Student: The target is a SAV-6107-like HEPN domain-containing protein from Streptomyces.

Target sequence: MQRQEAVWQARRDAYASFLGQIEVMKRAIAHMQATAGMYEEGLGRSGADLTAAKEAMARTFEVLWFRESALRLSVDTDEADRAEALMVLARRAMEHAEDFADAAWSAQRGPYEPGRRLDAAMRELHGGVLEWTRTARRNLEGGAQATD

Starting minibinder: SIEEELDETYEELNEAIDEADAAGHKKGLSEKAYDKLEKELNRLSNKGVYIYFLLDDKEESIELLEELIEEAEEIIEKVEKA

Backbone model:
């Protein structure tokens, strides 16, 4: 009884911790994108603002990675694989945000391909988070007995 | 719910941006004209990101995103008329 409750609570805590950090990560990437866009447009952002946003984004990803590692200890292989897939999407979005910022820093005025790749990566991350959250909520609410 | 409406509105904006880009390809815009189109669409996308992820007022965010959708639709019309 107490052991099952402790396992259940650890799992729920790990899900909540990971989901919360995913939202923080999405905001950090969006902040980086908005800062770079404002910098490129001359709208009151400095190179120092851009550097600070990039460093905050990288630190946020580090925390996300640790939260995902903790989740992996609390869930089965299928759920761990889904979380890892989501981490891949988050890393891609972060890398594209860095590319977008680098293009903004160089004052490039050509095609905004880095911006388009970032947009696509953010949409993939957003969709992945929605799908993962729906699955995670179902698993927590059901107390899932998948092996029957 | 307001959260579901916000998510749907943001997805609609992204779909409109994609549709405008596709219209540019279909029309066969020159390289220079297409670069200008991509700049306009990137600005809409950056605004959409700010509104969706960083503003705290969900009702205001929906209204602002709807304005961006209207802008994207105007861009589609402009491209198709070019």

Nothing here is measured; all structures and outcomes are computed predictions.

Is binding to the target diminished in the binder's D21Y variant?

Tutor: No, it is predicted to be undiminished. D21, in the binder's first helix, forms a salt bridge with target R116. Tyrosine still rests against that arginine but gives up the charge pairing, and binder F53 loses a backbone hydrogen bond to target R27. The salt bridge seems dispensable, and the starting design remains the current lead.

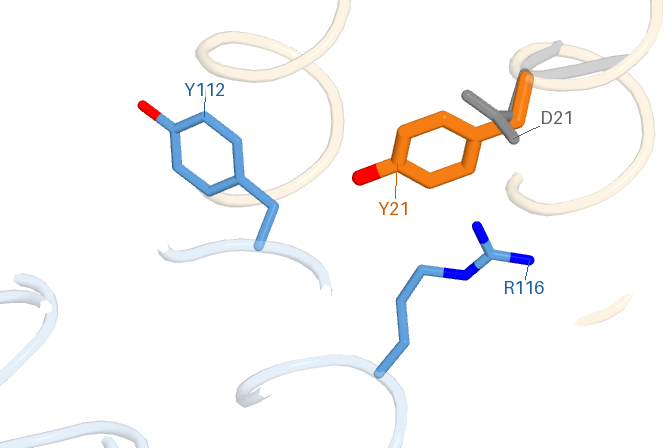
D21Y near target Y112 and R116, with the old binder laid onto the new pose, the old side chain gray, the new one orange and target residues blue. Throughout, dashed lines are the polar contacts of just the one model drawn; the text follows the consensus of the predictions, so the two can differ.

Student: Does L54H make this a weaker binder?

Tutor: Yes, a far weaker one in the prediction. L54, in the second helix, only grazes target R27, A30, H31 and A34, yet with histidine the binder cannot be placed reliably. A polar ring may suit this partly nonpolar patch poorly. Leucine stays.

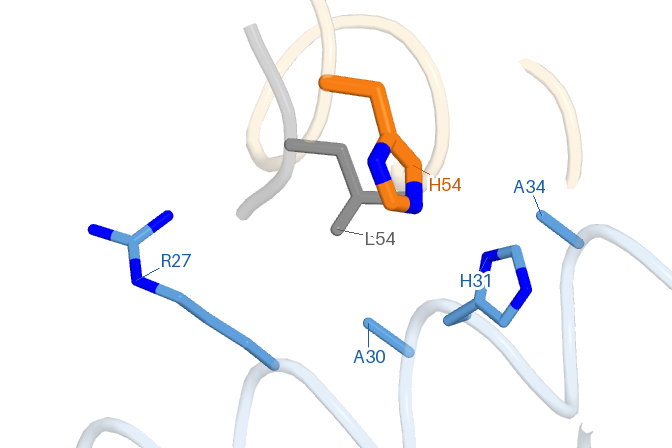
L54H beside target R27, A30, H31 and A34.

Student: I'm worried D18N with K39L might wreck binding. Should I be?

Tutor: Yes, binding is predicted to worsen. In the current lead, D18 on the first helix pairs with target R123, and K39 on the second lies against target Y112. The variant has no dependable bound arrangement. Losing the charge pair could matter, but the replacements cannot be judged separately, and neither is kept.

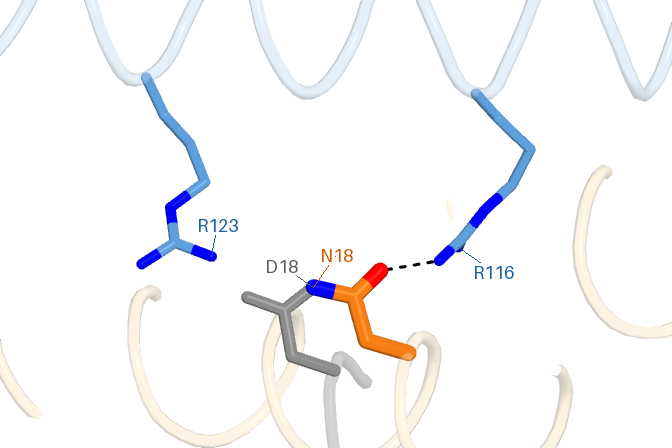
D18N near target R116 and R123.

Student: Is binding diminished with E11N and F53Q together?

Tutor: Yes, predicted binding is greatly diminished. Binder E11 has no lasting target contact, whereas F53 sits against target A30 and M122 and makes a backbone hydrogen bond to R27. The variant's placement is uncertain. I suspect the loss of the aromatic ring from that nonpolar surface, though F53Q is not tried alone. Both are dropped.

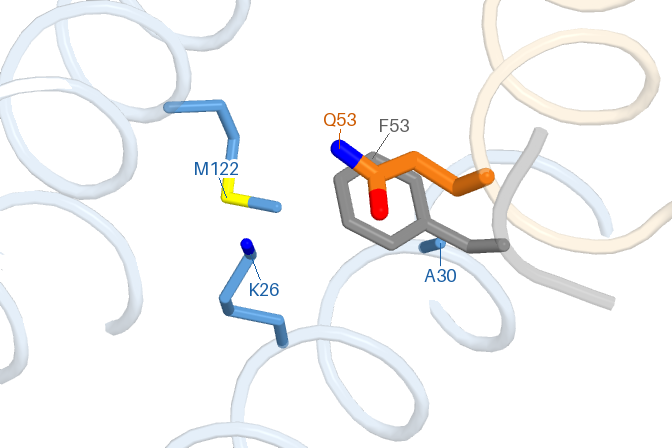
F53Q beside target K26, A30 and M122.

Student: Does N42L make the binder weaker?

Tutor: No, it is predicted to make it stronger. N42, in the second helix, only brushes target F100, Y112, G115, R116 and D119. Leucine nestles against the target's F100, P111 and Y112, whose rings probably favor a hydrophobic neighbor over an amide. Elsewhere, binder D7 gains a hydrogen bond to target H126 and binder N14 bonds to target R116 and R123, while binder D18 loses its salt bridge to R123. This becomes the current lead.

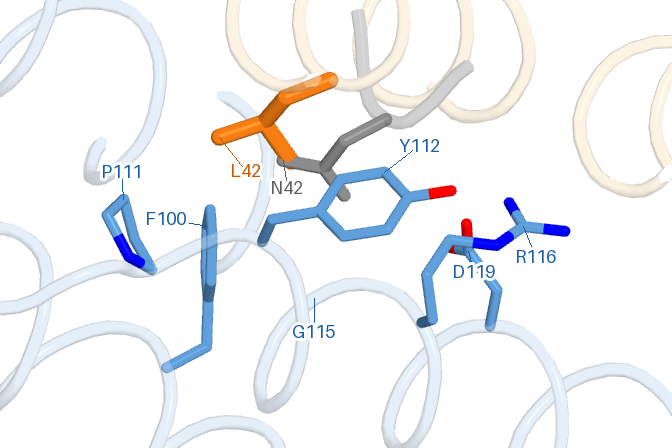
N42L among target F100, P111, Y112, G115, R116 and D119.

Student: Should I worry that Y10N might wreck binding?

Tutor: No, the prediction suggests it leaves binding alone. Y10, in the first helix, leans on target R123, while asparagine finds no steady partner. Salt bridges from binder E11 to target R123 and binder R43 to target E41 also disappear, apparently at little cost. The current lead keeps Y10.

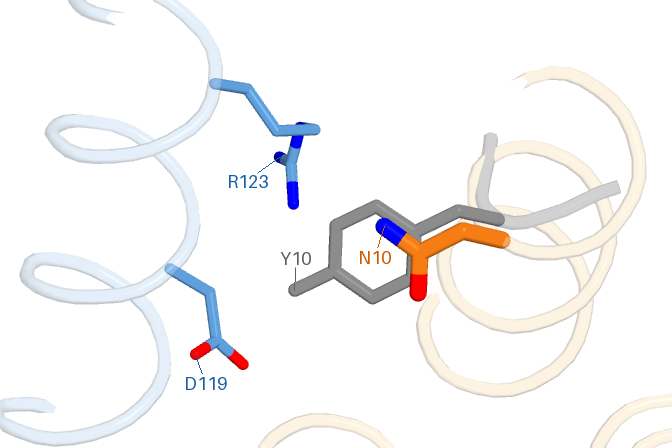
Y10N near target D119 and R123.

Student: Is binding diminished in the variant with N14M and D35E?

Tutor: No, it is predicted to be enhanced. N14, in the first helix, hydrogen-bonds to target R116 and R123; methionine instead lies along target D119 and R123. Binder D21 gains a hydrogen bond to target Y112, and binder S45 loses one to target R116. Binder position 35 has no steady contact either way, so methionine's fit is the likelier cause, though it is not isolated. Both replacements enter the current lead.

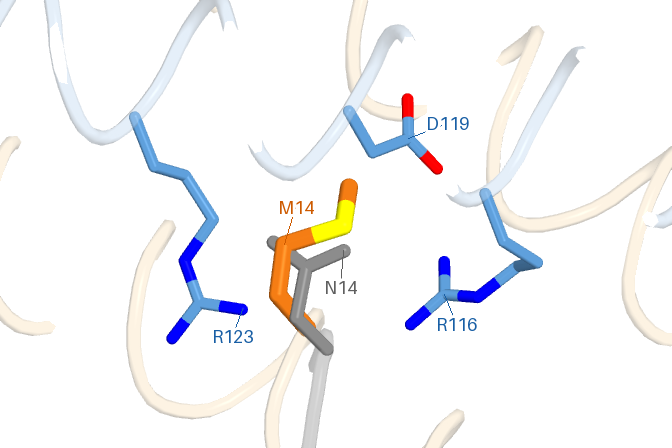
N14M beside target R116, D119 and R123.

Student: Do R43K and Y52F make this a weaker binder?

Tutor: No, a far stronger one, as modelled. Both sit in the second helix. Lysine settles against target E41, which arginine was only skimming. Phenylalanine trades tyrosine's hydrogen bond to target H126 for close packing with that residue, and binder D21 loses its bond to target Y112. A snugger fit at either site could explain the gain, and both replacements are carried forward.

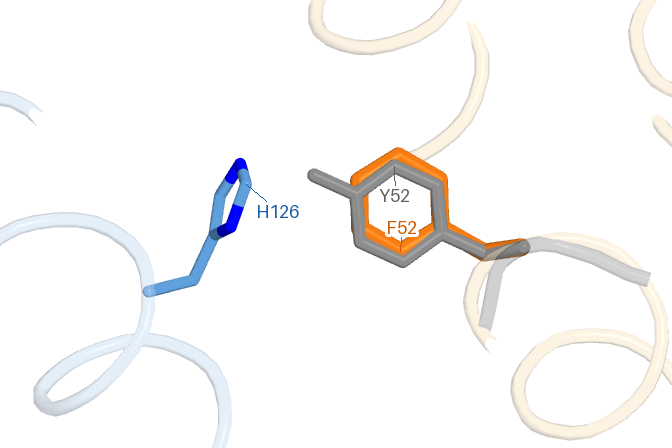
Y52F beside target H126.

Student: I'm worried M14Y might spoil binding. Should I be?

Tutor: Yes, binding is predicted to worsen. Tyrosine touches target D119 and R123 just as methionine does, and binder D21 even regains its hydrogen bond to target Y112. The contacts don't explain the decline. M14 stays.

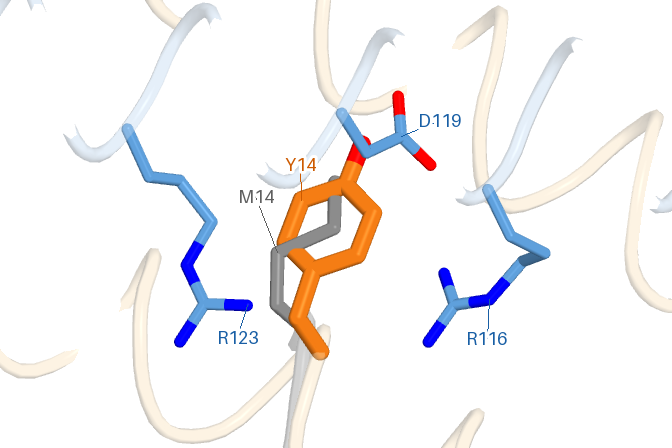
M14Y near target R116, D119 and R123.

Student: Is binding diminished in the V49A variant?

Tutor: No, computed binding is enhanced. V49, in the second helix, presses against target A30 and Q33, while alanine only lightly meets target Q33 and D119. Less contact is no obvious route to improvement, but a smaller side chain may let the helix seat more comfortably. A49 joins the current lead.

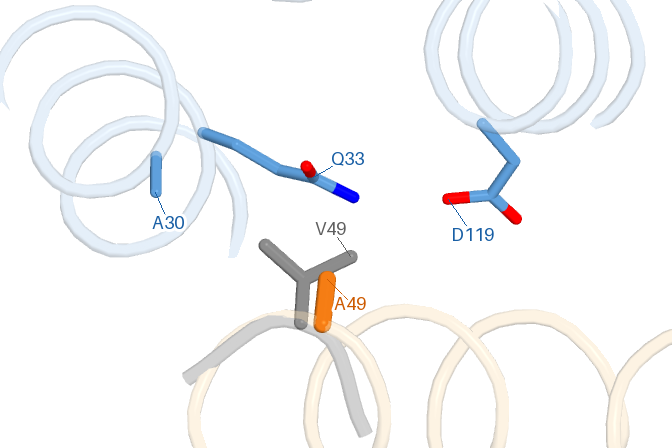
V49A near target A30, Q33 and D119.

Student: Does F53Y weaken the binder?

Tutor: No, predicted binding is essentially unchanged. Either ring lies against target K26, A30 and M122. Tyrosine adds a backbone hydrogen bond to target R27 and a bond to the backbone of M122 without evident benefit, suggesting that the ring does the useful work. F53 is retained.

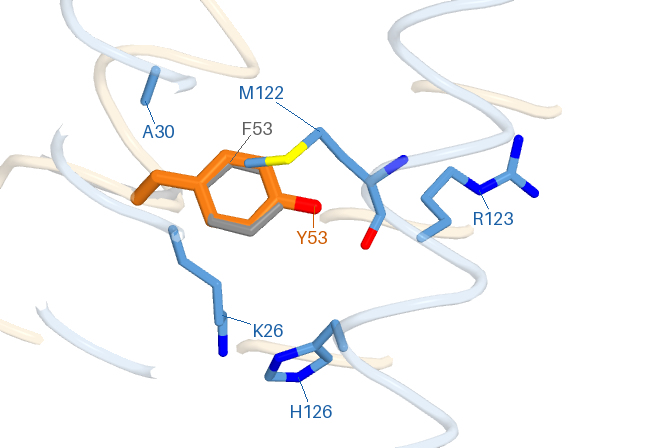
F53Y among target K26, A30, M122, R123 and H126.

Student: Should I worry about E11N combined with D21E?

Tutor: No, they seem to leave predicted binding alone. At binder position 11, a salt bridge with target R123 becomes a hydrogen bond. At 21, the longer glutamate keeps contact with target Y112 and adds a hydrogen bond to it. These effects may offset each other, or both may be small. Neither replacement is kept.

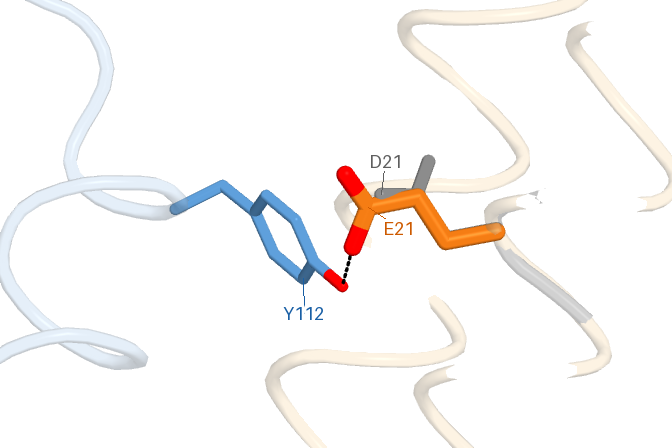
D21E beside target Y112.

Student: Is binding diminished in the E38L variant?

Tutor: No, it is modelled as undiminished. E38, in the second helix, touches target Y112 but sits near the similarly negative target E113. Leucine keeps the contact and removes the like charge, while binder D21 slips away from Y112. Any relief from repulsion brings no net gain, so the current lead stands.

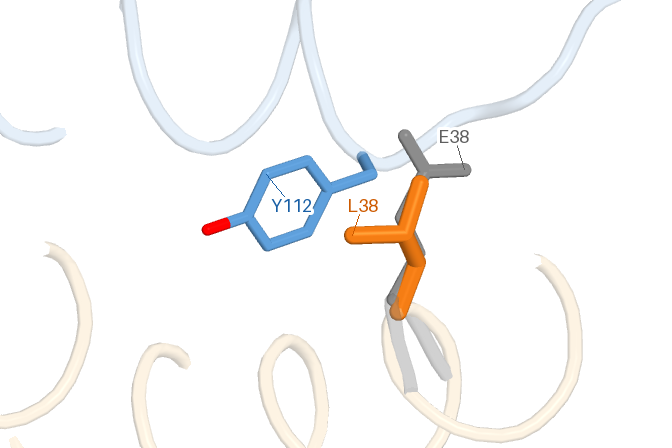
E38L beside target Y112.

Student: Does L54H make the current lead a weaker binder?

Tutor: Yes, it is predicted to be weaker. L54 now rests firmly on target R27 and A30, whereas histidine only skims R27 and H31. New contacts from binder N46, Y50 and F53 to target F100, A34 and H126, respectively, do not compensate. As in the starting design, this site appears to prefer nonpolar leucine, which stays.

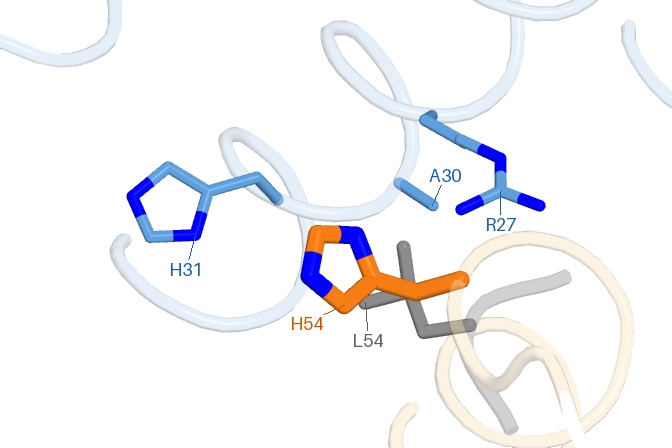
L54H near target R27, A30 and H31.

Student: I'm worried D21M with A49R might wreck binding. Should I be?

Tutor: Yes, binding is expected to worsen. Methionine at binder position 21 touches target Y112, as aspartate does. Arginine reaches much farther than alanine, contacting target L118, hydrogen-bonding to Q33 and the G115 backbone, and pairing with D119. Fitting a bulky, charged group there may cost more than those bonds repay. That agrees with V49A, although D21M could contribute. Both are set aside.

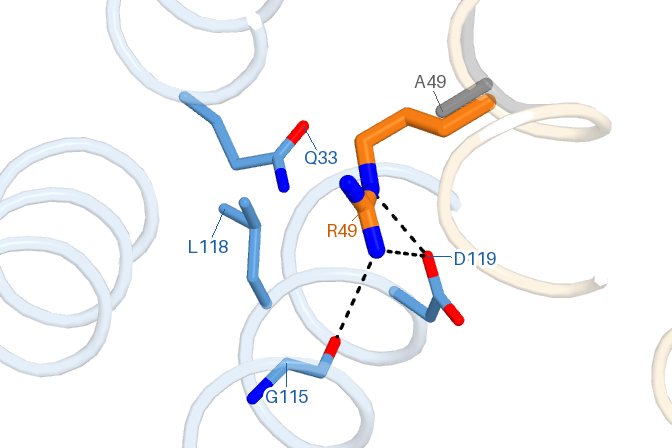
A49R among target Q33, G115, L118 and D119.

Student: Is binding diminished when M14Y and E38L come together?

Tutor: No, it is undiminished in the prediction. Tyrosine keeps methionine's contacts with target D119 and R123 and its backbone hydrogen bond to R116, and also leans against R116. Leucine stays on target Y112 without the like charge near E113. M14Y's earlier penalty is absent, but both E38L and V49A distinguish this variant from that one, so the reason is unclear. The current lead is unchanged.

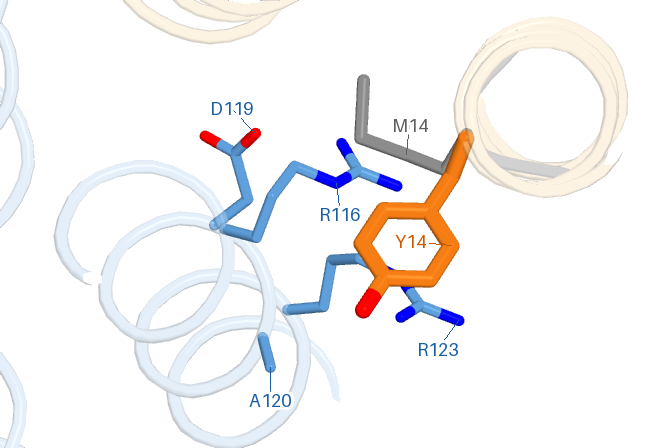
M14Y beside target R116, D119, A120 and R123.

Student: Does K43Q make the binder weaker?

Tutor: No, computed binding is about the same. Glutamine lies against target E41 much as lysine does, so a positive charge seems unnecessary here. K43 stays.

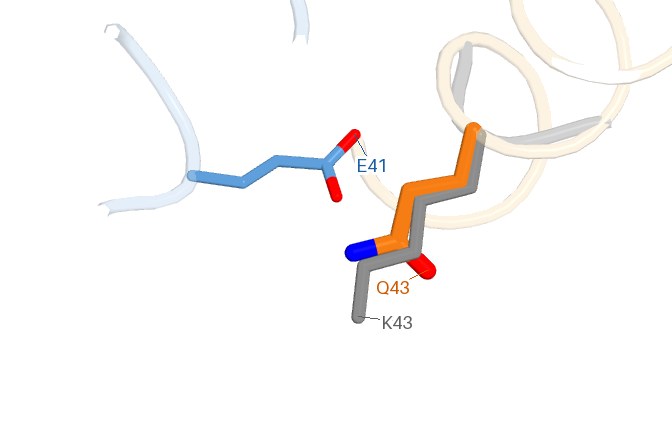
K43Q beside target E41.

Student: Should I worry that K39R might harm binding?

Tutor: No, it is predicted to leave binding alone. Neither lysine nor arginine holds a steady target contact at this binder position now, and the charge is conserved. The current lead keeps K39.

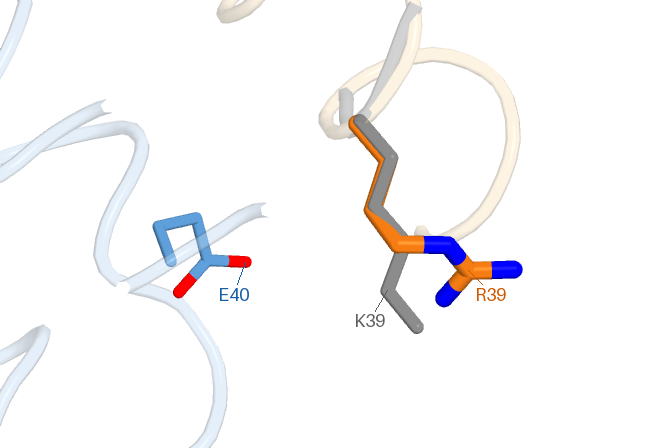
K39R near target E40.

Student: Is binding diminished in the F52T variant?

Tutor: Yes, predicted binding is diminished. Phenylalanine rests on target H126, while threonine makes no lasting contact, probably because it is too short. Binder D7 gains packing against H126, and binder E11 against target R123, but these apparently cannot replace the ring. F52 stays.

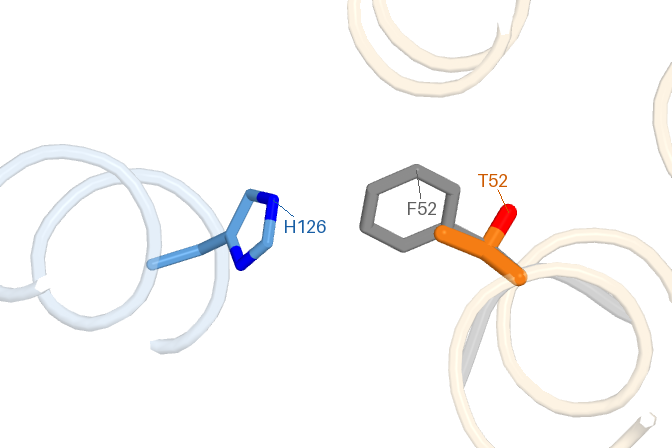
F52T near target H126.

Student: Which design is best overall?

Tutor: The one carrying N14M, D35E, N42L, R43K, V49A and Y52F. It is predicted to bind far better than the start, with a confidently modelled interface.

Final sequence: SIEEELDETYEELMEAIDEADAAGHKKGLSEKAYEKLEKELLKLSNKGAYIFFLLDDKEESIELLEELIEEAEEIIEKVEKA

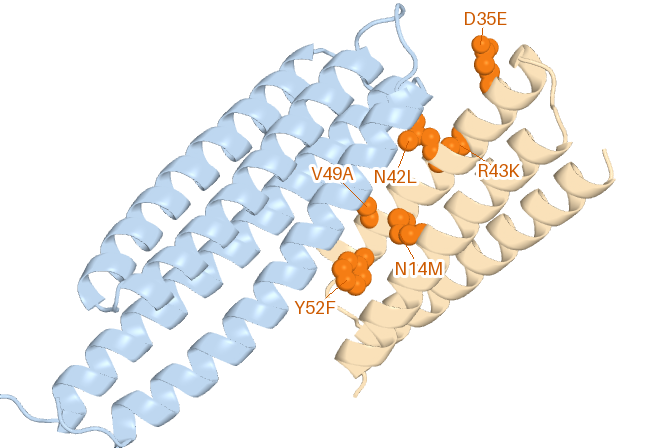
The whole final complex, with the target pale blue, the binder pale orange and side chains that differ from the start as orange spheres.

Student: What does this target want from a binder?

Tutor: The predictions favor well-sized nonpolar side chains along the binder's second helix. They favor leucine at 42 against target F100, P111 and Y112, phenylalanine at 52 against target H126, and leucine at 54 against target R27 and A30. Position 53 accepts phenylalanine or tyrosine against target K26, A30 and M122, while 49 does best with a small alanine.

On the first helix, they favor methionine at 14 along target D119 and R123, though its gain comes paired with D35E, and tyrosine is tolerated in one setting. Polar contacts complete the interface: binder D7, E11, D18, S45, N46 and D56 meet target H126, R123, R116, D119, Q33 and R27, respectively, but their individual worth is not established. Binder positions 10, 21, 38, 39 and 43 each tolerate at least one alternative.

The predictions argue against histidine at 54 and threonine at 52 and, less certainly because they come with other replacements, glutamine at 53 and arginine at 49. Extra hydrogen bonds or salt bridges alone do not reliably improve predicted binding; the fit of the side chain appears to matter more.